Recognition of a DUF2188 protein by a designed nanobody

The target was a DUF2188 domain-containing protein from Gammaproteobacteria, possibly a single domain of it, with this sequence: MKASQTYQCIVKFDGAGFWTNTIQKQRATCTWSDKVAASRLAERLFGEDNAYITRMPAQAGDHEKRVESRWELSCGNPKEVACDG

The site included a helical stretch bearing K35, V36, S39, R40, E43 and R44. It was flanked by a loop containing R27 and T29 to S33, and by a segment containing E48, D49, Y52 and I53. Residues from D14 to W19 also bordered the site.

The binder was a nanobody, numbered here sequentially along its chain rather than by an antibody scheme. It began as: EVQLVESGGGLVQPGGSLRLSCAASGFKKKLREMSWVRQAPGKGLEWVAVILGRNGITDYVDSVKGRFTISRDNAKKSLYLQMNSLRAEDTAVYYCARNRVSDEYDPDDGIDVRGQGTLVTVSS

The two are predicted to dock like this:
């Protein structure tokens, strides 16, 4: 039985689009949505059937660092999940 | 060959509702990231809504949040857009679209497949 995995994802806007940080040598982008960028990364990490995202609170300094949003990326049901990542 | 066919458009008064449908055919695998986009007269394409993965993660352009709902029926290979509280500004041709699958070195947000569209006119 594998335990649930989570990652902390930051999405920034660079004037042309939204970019995630790099997790497990992966990152994702989206031109028009920070949520889509985070979701794409979660799906690359866990597979589209197992990926979940949760919006996390903003932190001090986020605006100055161009951080648009923060997300926890998680794998689904830990008893049935094939998360090898 | 993948095809997308939109339906459900029409003429409606401001404040009204419409439900758009999109039938997908030729798909051999699961539906992936799918979107509704629209084109108002004389304007370019605008992304309206997206649904991702089997977990149904969704997002919307700010101007339609709270009024529009994207949904999907994977068994029927169909995509829907419920549009409530319609405004004149929502007048457009609405297209169902499959987003291109990108590899890790190509952050392409392009559209892989798009239908011919269905016209929504919101007018008194």
């Amino acid at each position: 039985m594998k335990a649930s995995q989570t990652y902390q994802c930051i999405v920034k806007f660079d004037g042309a689009g939204f970019w995630t940080n790099t997790i497990q040598k992966q990152r994702a982008t989206c031109t028009w949505s920070d949520k889509v960028a985070a979701s794409r990364l979660a799906e690359r990490l866990f597979g589209e059937d197992n990926a979940y995202i949760t919006r996390m609170p903003a932190q001090a300094g986020d605006h100055e660092k161009r951080v648009e949003s923060r997300w926890e990326l998680s794998c689904g049901n830990p008893k049935e999940v094939a998360c090898d990542g | 060959e993948v095809q997308l066919v939109e339906s459900g458009g029409g003429l409606v008064q401001p404040g009204g509702s419409l439900r758009l449908s999109c039938a997908a055919s030729g798909f051999k695998k699961k539906l992936r990231e799918m979107s509704w986009v629209r084109q108002a007269p004389g304007k370019g394409l605008e992304w309206v809504a997206v649904i991702l993965g089997r977990n149904g993660i969704t997002d919307y352009v700010d101007s339609v949040k709270g009024r529009f709902t994207i949904s999907r029926d994977n068994a029927k290979k169909s995509l829907y857009l419920q549009m409530n509280s319609l405004r004149a500004e929502d007048t457009a041709v609405y297209y169902c679209a499959r987003n291109r699958v990108s590899d890790e070195y190509d952050p392409d947000d392009g559209i892989d497949v798009r239908g011919q569209g269905t016209l929504v006119t919101v007018s008194s």

All structures and outcomes described here were computed, and none was verified in the laboratory.

The first mutant, L52F/T58V/D59N, lowered predicted affinity relative to the starting design. These CDR2 substitutions enlarged a hydrophobic side chain, removed a hydroxyl and neutralized an acid. Neither the mutant nor its parent could be placed reliably on the target, so contacts could not explain the difference. The starting design was kept.

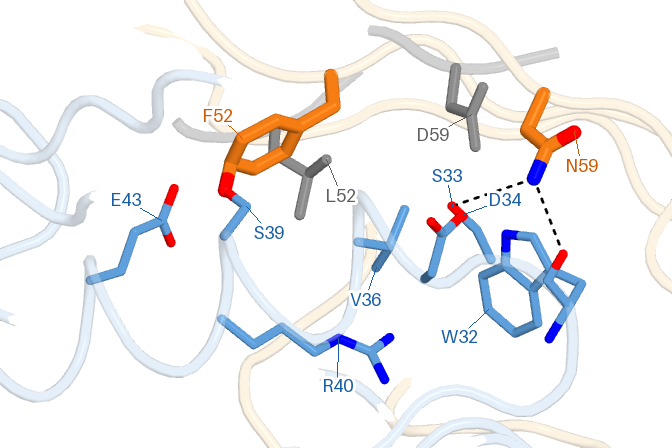
L52F and D59N are shown with target W32, S33, V36 and S39, with old side chains in gray, new ones in orange and target residues in blue. Here and below, any dashes link polar atoms that lie close in one sampled model; the text goes by what most predictions agree on, which may be fewer bonds.

With N55Q, also in CDR2, predicted affinity rose sharply. The nanobody now adopted a defined pose, in which Q55 lay against target Y52 and I53 and formed a hydrogen bond to the I53 backbone. Glutamine carries the same amide as asparagine, one methylene farther out, and that reach probably brought it to the target strand. This mutant became the best design so far.

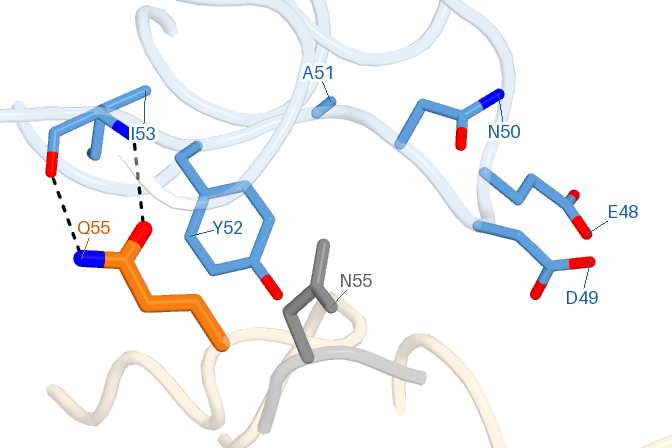
N55Q is shown with the target segment from E48 to I53.

Q55Y/Y105D/D109Y was expected to hurt binding. Y55 shifted to target A51, Y52 and G76, bonding to the backbone of N77 instead of I53. In CDR3, D105 gave up the tyrosine's contact with target R27. Binder D109 had rested on target C30, bonded to the T31 backbone and formed a salt bridge with R40, whereas Y109 only grazed T31. Binder V101 also left target R40. Any of these losses could have contributed, and the mutant was set aside.

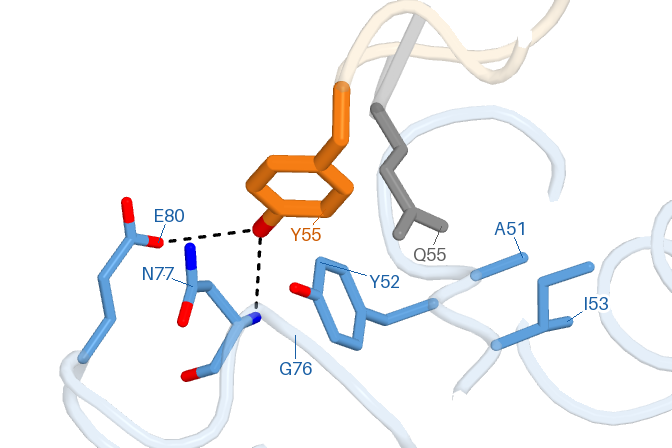
Q55Y is shown with target A51, Y52, I53, G76 and N77.

Predicted affinity fell steeply with the single CDR2 substitution I57R. The isoleucine had nestled against target K35 and I53, but with arginine no dependable pose remained. A long, positively charged side chain was probably a poor match for a small nonpolar contact beside a lysine. I57 stayed.

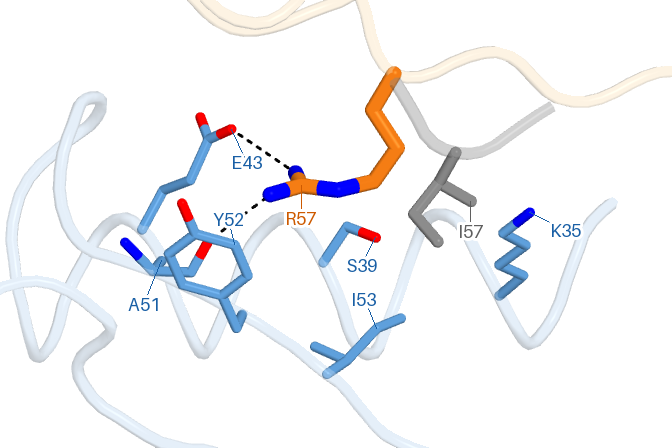
I57R is shown with target K35, S39, E43 and I53.

Q55H/N99D/Y105F was expected to hurt greatly. In the parent, Q55 had bonded to the target strand, while in CDR3 N99 had brushed target R40 and Y105 had leaned on target R27. The mutant had no well-defined position, which left the cause unresolved, and it was discarded.

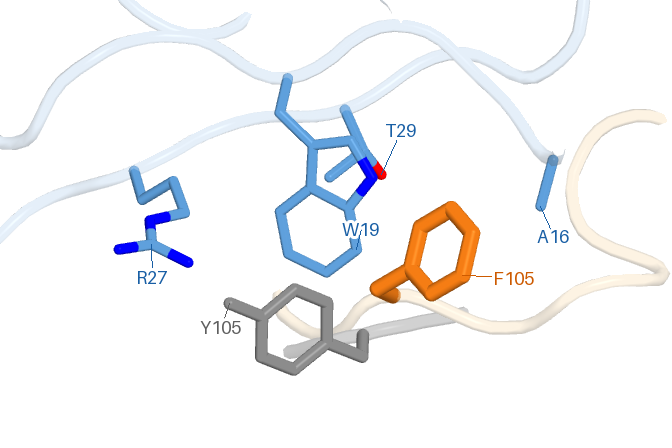
Y105F is shown with target A16, W19, R27 and T29.

For Q55N/V101A/D109G, predicted affinity fell far below that of the best design so far, and the binding mode became uncertain. The substitutions trimmed the valine and removed the carboxylate that had met target R40. They also restored the starting asparagine at binder position 55, which might have been enough by itself.

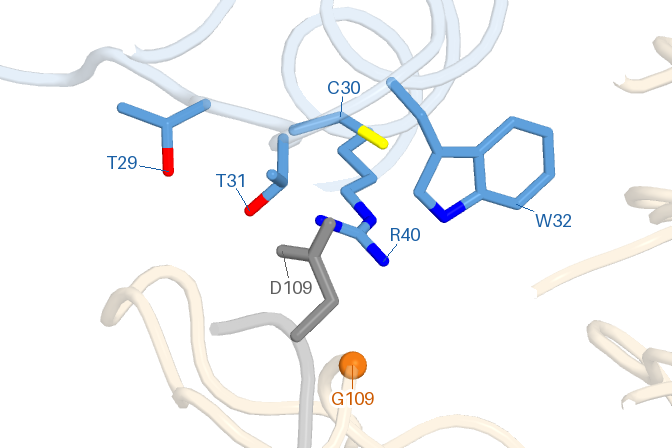
D109G is shown with target C30, T31 and R40, with the mutant laid onto the earlier design's pose.

G53N/Y105Q/D109T reduced predicted affinity and was not retained. In CDR2, the backbone of G53 had formed a hydrogen bond to target E43, while Y105 and D109 had engaged the target loop and R40. None of the replacements held a lasting contact. Binder D59 and V101 also lost their packing against target S33 and R40, respectively, suggesting a wider loosening of the interface.

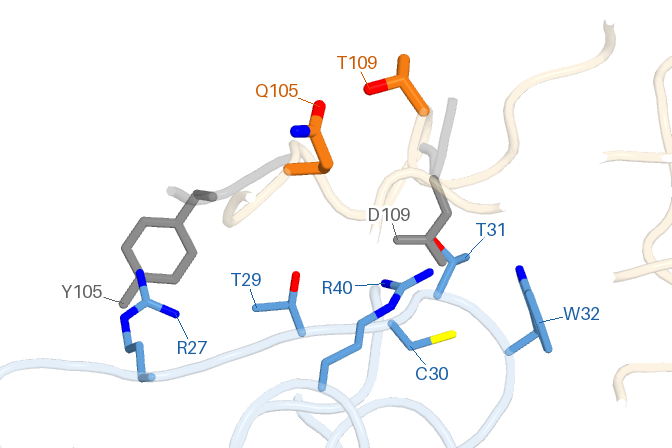
D109T and Y105Q are shown with target R27, C30, T31 and R40.

I57Y/Y105E/P107S brought a large fall in predicted affinity and was dropped. The parent's contacts at these positions, including a hydrogen bond from the P107 backbone in CDR3 to target T31, gave way to an unresolved pose. Tyrosine, like arginine, may have been too large beside target K35 and I53, although its effect was not isolated.

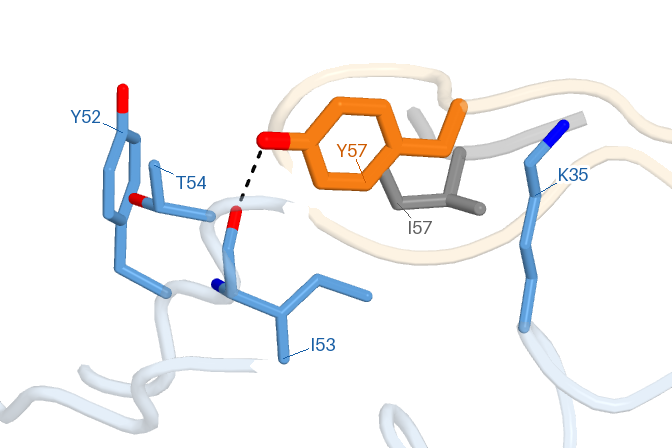
I57Y is shown with target K35, Y52, I53 and T54.

The CDR1 substitution E33D was expected to hurt. The glutamate had formed a salt bridge with target R40, whereas the aspartate sat near the like charge of target E43. Packing by binder D59 and V101 was again lost. With the charge unchanged, the longer side chain appeared necessary to reach the arginine, and E33 was kept.

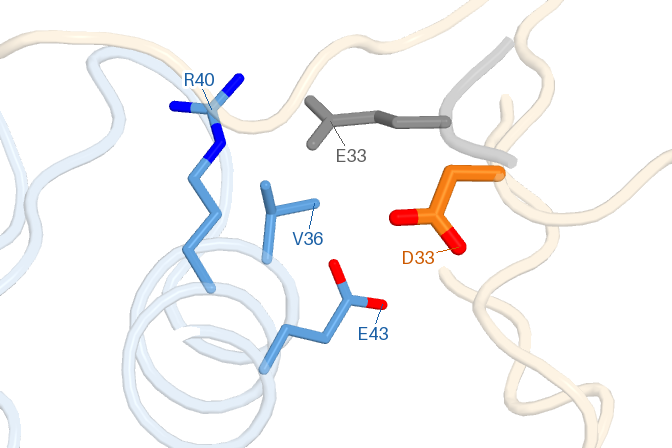
E33D is shown with target V36, R40 and E43.

With Q55D/V101A/E104P, predicted affinity fell markedly. Q55 had bonded to the backbone of target I53, V101 had touched target R40, and E104 in CDR3 had only skimmed target T29. No reliable pose survived. A shorter side chain at 55 or a proline-constrained loop might have been responsible, and none of the substitutions went forward.

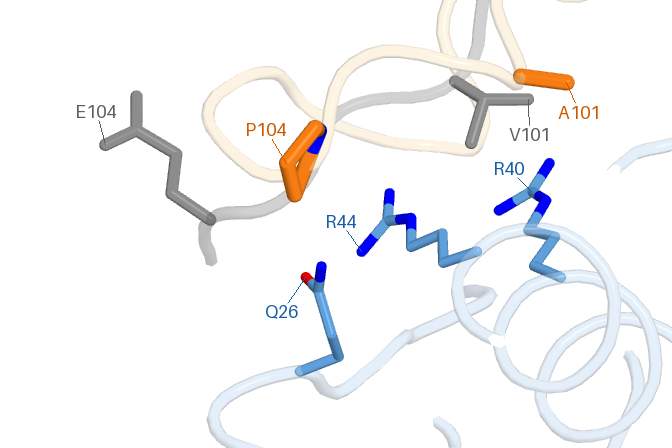
E104P and V101A are shown with target Q26, R40 and R44, with the mutant superimposed on the earlier design's pose.

Q55V/Y105W/D109L was expected to hurt severely and was set aside. Valine and leucine could not reproduce the polar side-chain bonds of Q55 and D109, and tryptophan enlarged the ring that had met target R27. Without a credible pose, these effects could not be separated.

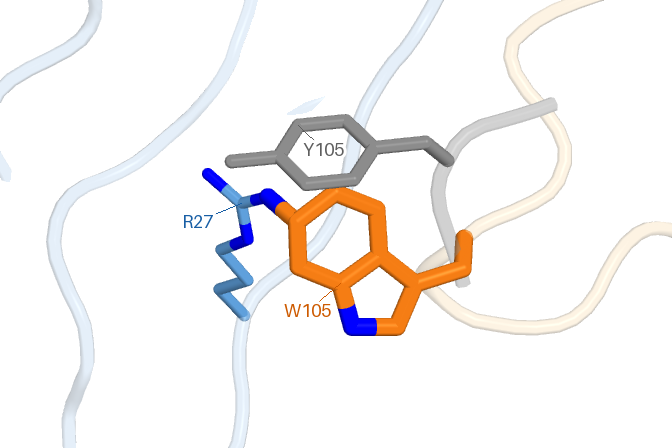
Y105W is shown with target R27.

K29G/I57V/P107Y raised predicted affinity. Where proline had offered a backbone hydrogen bond to target T31, Y107 spread across target D14, A16, G17, T29 and T31, bonding to D14 and, through its backbone, to T29. Neighboring binder D106 gained a salt bridge with target R27 and contact with T29, and binder D109 settled against target T31. V57 preserved the contacts with target K35 and I53, while CDR1 position 29 made no persistent contact before or after. The tyrosine, with its broad ring and polar tip, seemed the likeliest contributor, but was not tested alone. All three substitutions entered the best design so far.

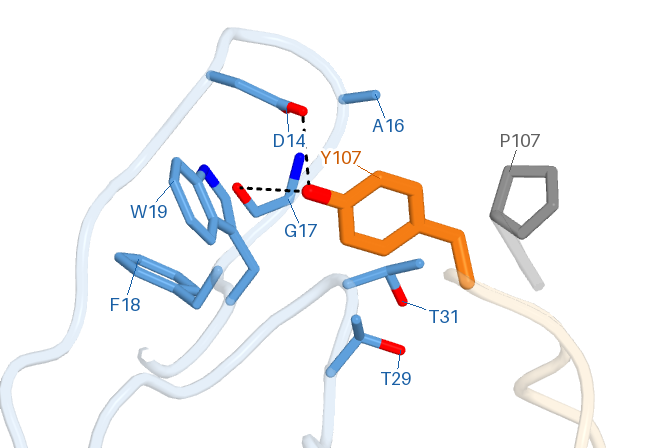
P107Y is shown with target D14, A16, G17, T29 and T31.

In that background, the CDR3 substitution V101T was expected to hurt. Neither residue touched the target consistently, so the effect seemed indirect. Binder Y107 gained contact with target W19, but binder Q55 lost its packing against target I53, and binder D103 lost a salt bridge with target R44. The mutant was not adopted.

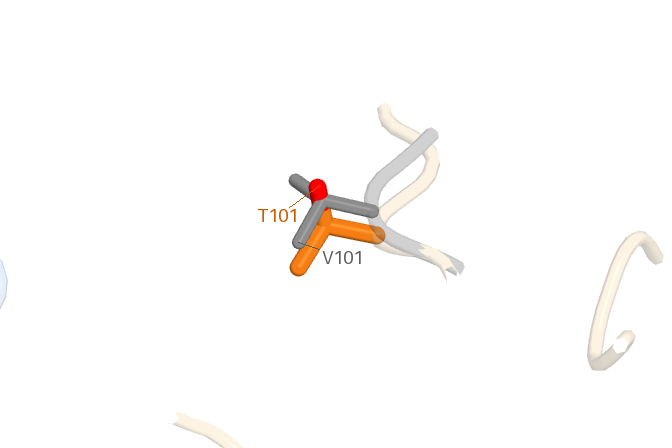
V101T is shown with no target residue close enough to be drawn.

V50A/R100D/V101T was expected to help. In CDR2, V50 had touched target V36, whereas A50 met target W32. T101 now lay against target R40, with its backbone bonded to R44, and binder D59 gained contact with target K35. The Q55 packing and D103 salt bridge were again lost, as was the contact of Y107 with target T31. Position 100 held no stable contact in either form, although its charge reversal may have eased the approach to the target's arginines. Since V101T alone had lowered predicted affinity, the gain apparently required at least one of its companions. This mutant became the best design so far.

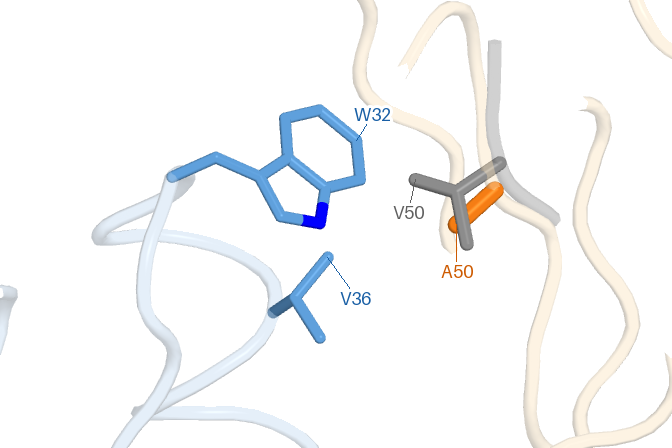
V50A is shown with target W32 and V36.

R32K/A50V/Y107P made predicted affinity fall sharply and was rejected. In CDR1, R32 had formed a salt bridge with target E48, which K32 scarcely reached. V50 touched both W32 and V36 of the target. P107 abandoned the tyrosine's patch and merely brushed target R40, while binder D106 lost its hold on target R27 and T29. This was consistent with Y107 anchoring CDR3, though the lost CDR1 bridge could also have mattered.

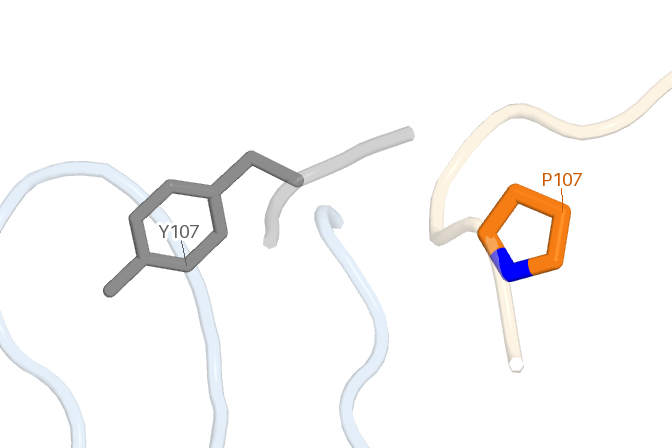
Y107P is shown with the old binder laid onto the new pose and no target residue close enough to be drawn.

With L52I/G53E/E104Y, predicted affinity fell a long way. L52 had sat against target V36 and S39, G53 had bonded to target E43, and E104 had lightly touched target R44. The mutant could not be positioned with any certainty and was discarded. Placing a glutamate near target E43 was one plausible cause.

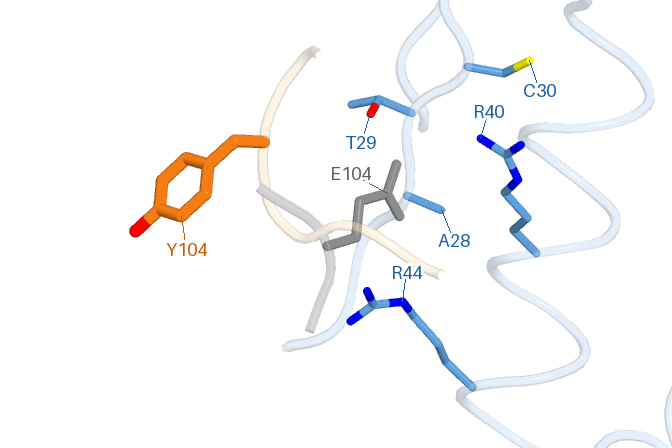
E104Y is shown with target T29, C30, R40 and R44, with the mutant laid onto the earlier design's pose.

The best design overall carried K29G/V50A/N55Q/I57V/R100D/V101T/P107Y. Its predicted affinity was far above that of the starting design, although the modelled interface was only moderately certain. Its sequence was: EVQLVESGGGLVQPGGSLRLSCAASGFKGKLREMSWVRQAPGKGLEWVAAILGRQGVTDYVDSVKGRFTISRDNAKKSLYLQMNSLRAEDTAVYYCARNDTSDEYDYDDGIDVRGQGTLVTVSS

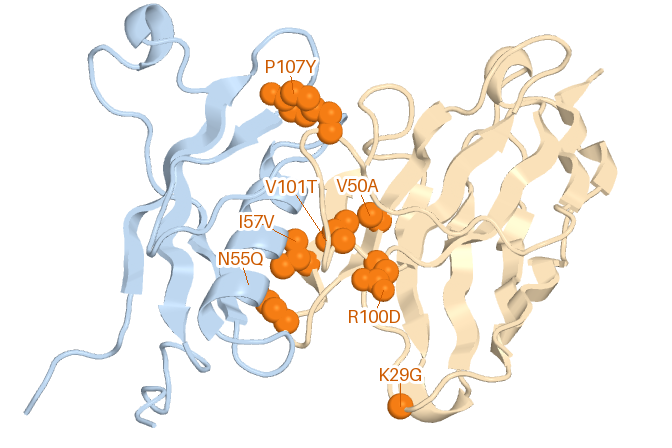
The final complex is shown with the target in pale blue, the binder in pale orange and the side chains that differ from the start as orange spheres.

In CDR2, the predictions favored glutamine at 55 to reach the backbone of target I53, and a compact aliphatic residue at 57 beside target K35. They favored glutamate at binder position 33 to reach target R40. Single substitutions supported these three preferences. Evidence from combined substitutions pointed to tyrosine at 107 for the target patch around D14 and T29, aspartate at 109 for target T31 and R40, arginine at 32 for target E48, and glycine at 53 beside target E43. Around these, binder W47 and A50 covered target W32, L52 and T101 met the helix, and D106 paired with target R27. The predictions disfavored shortening the side chains at 33 and 55, placing a large or positively charged residue at 57, and, less conclusively, removing the ring at 107 or the acid at 109.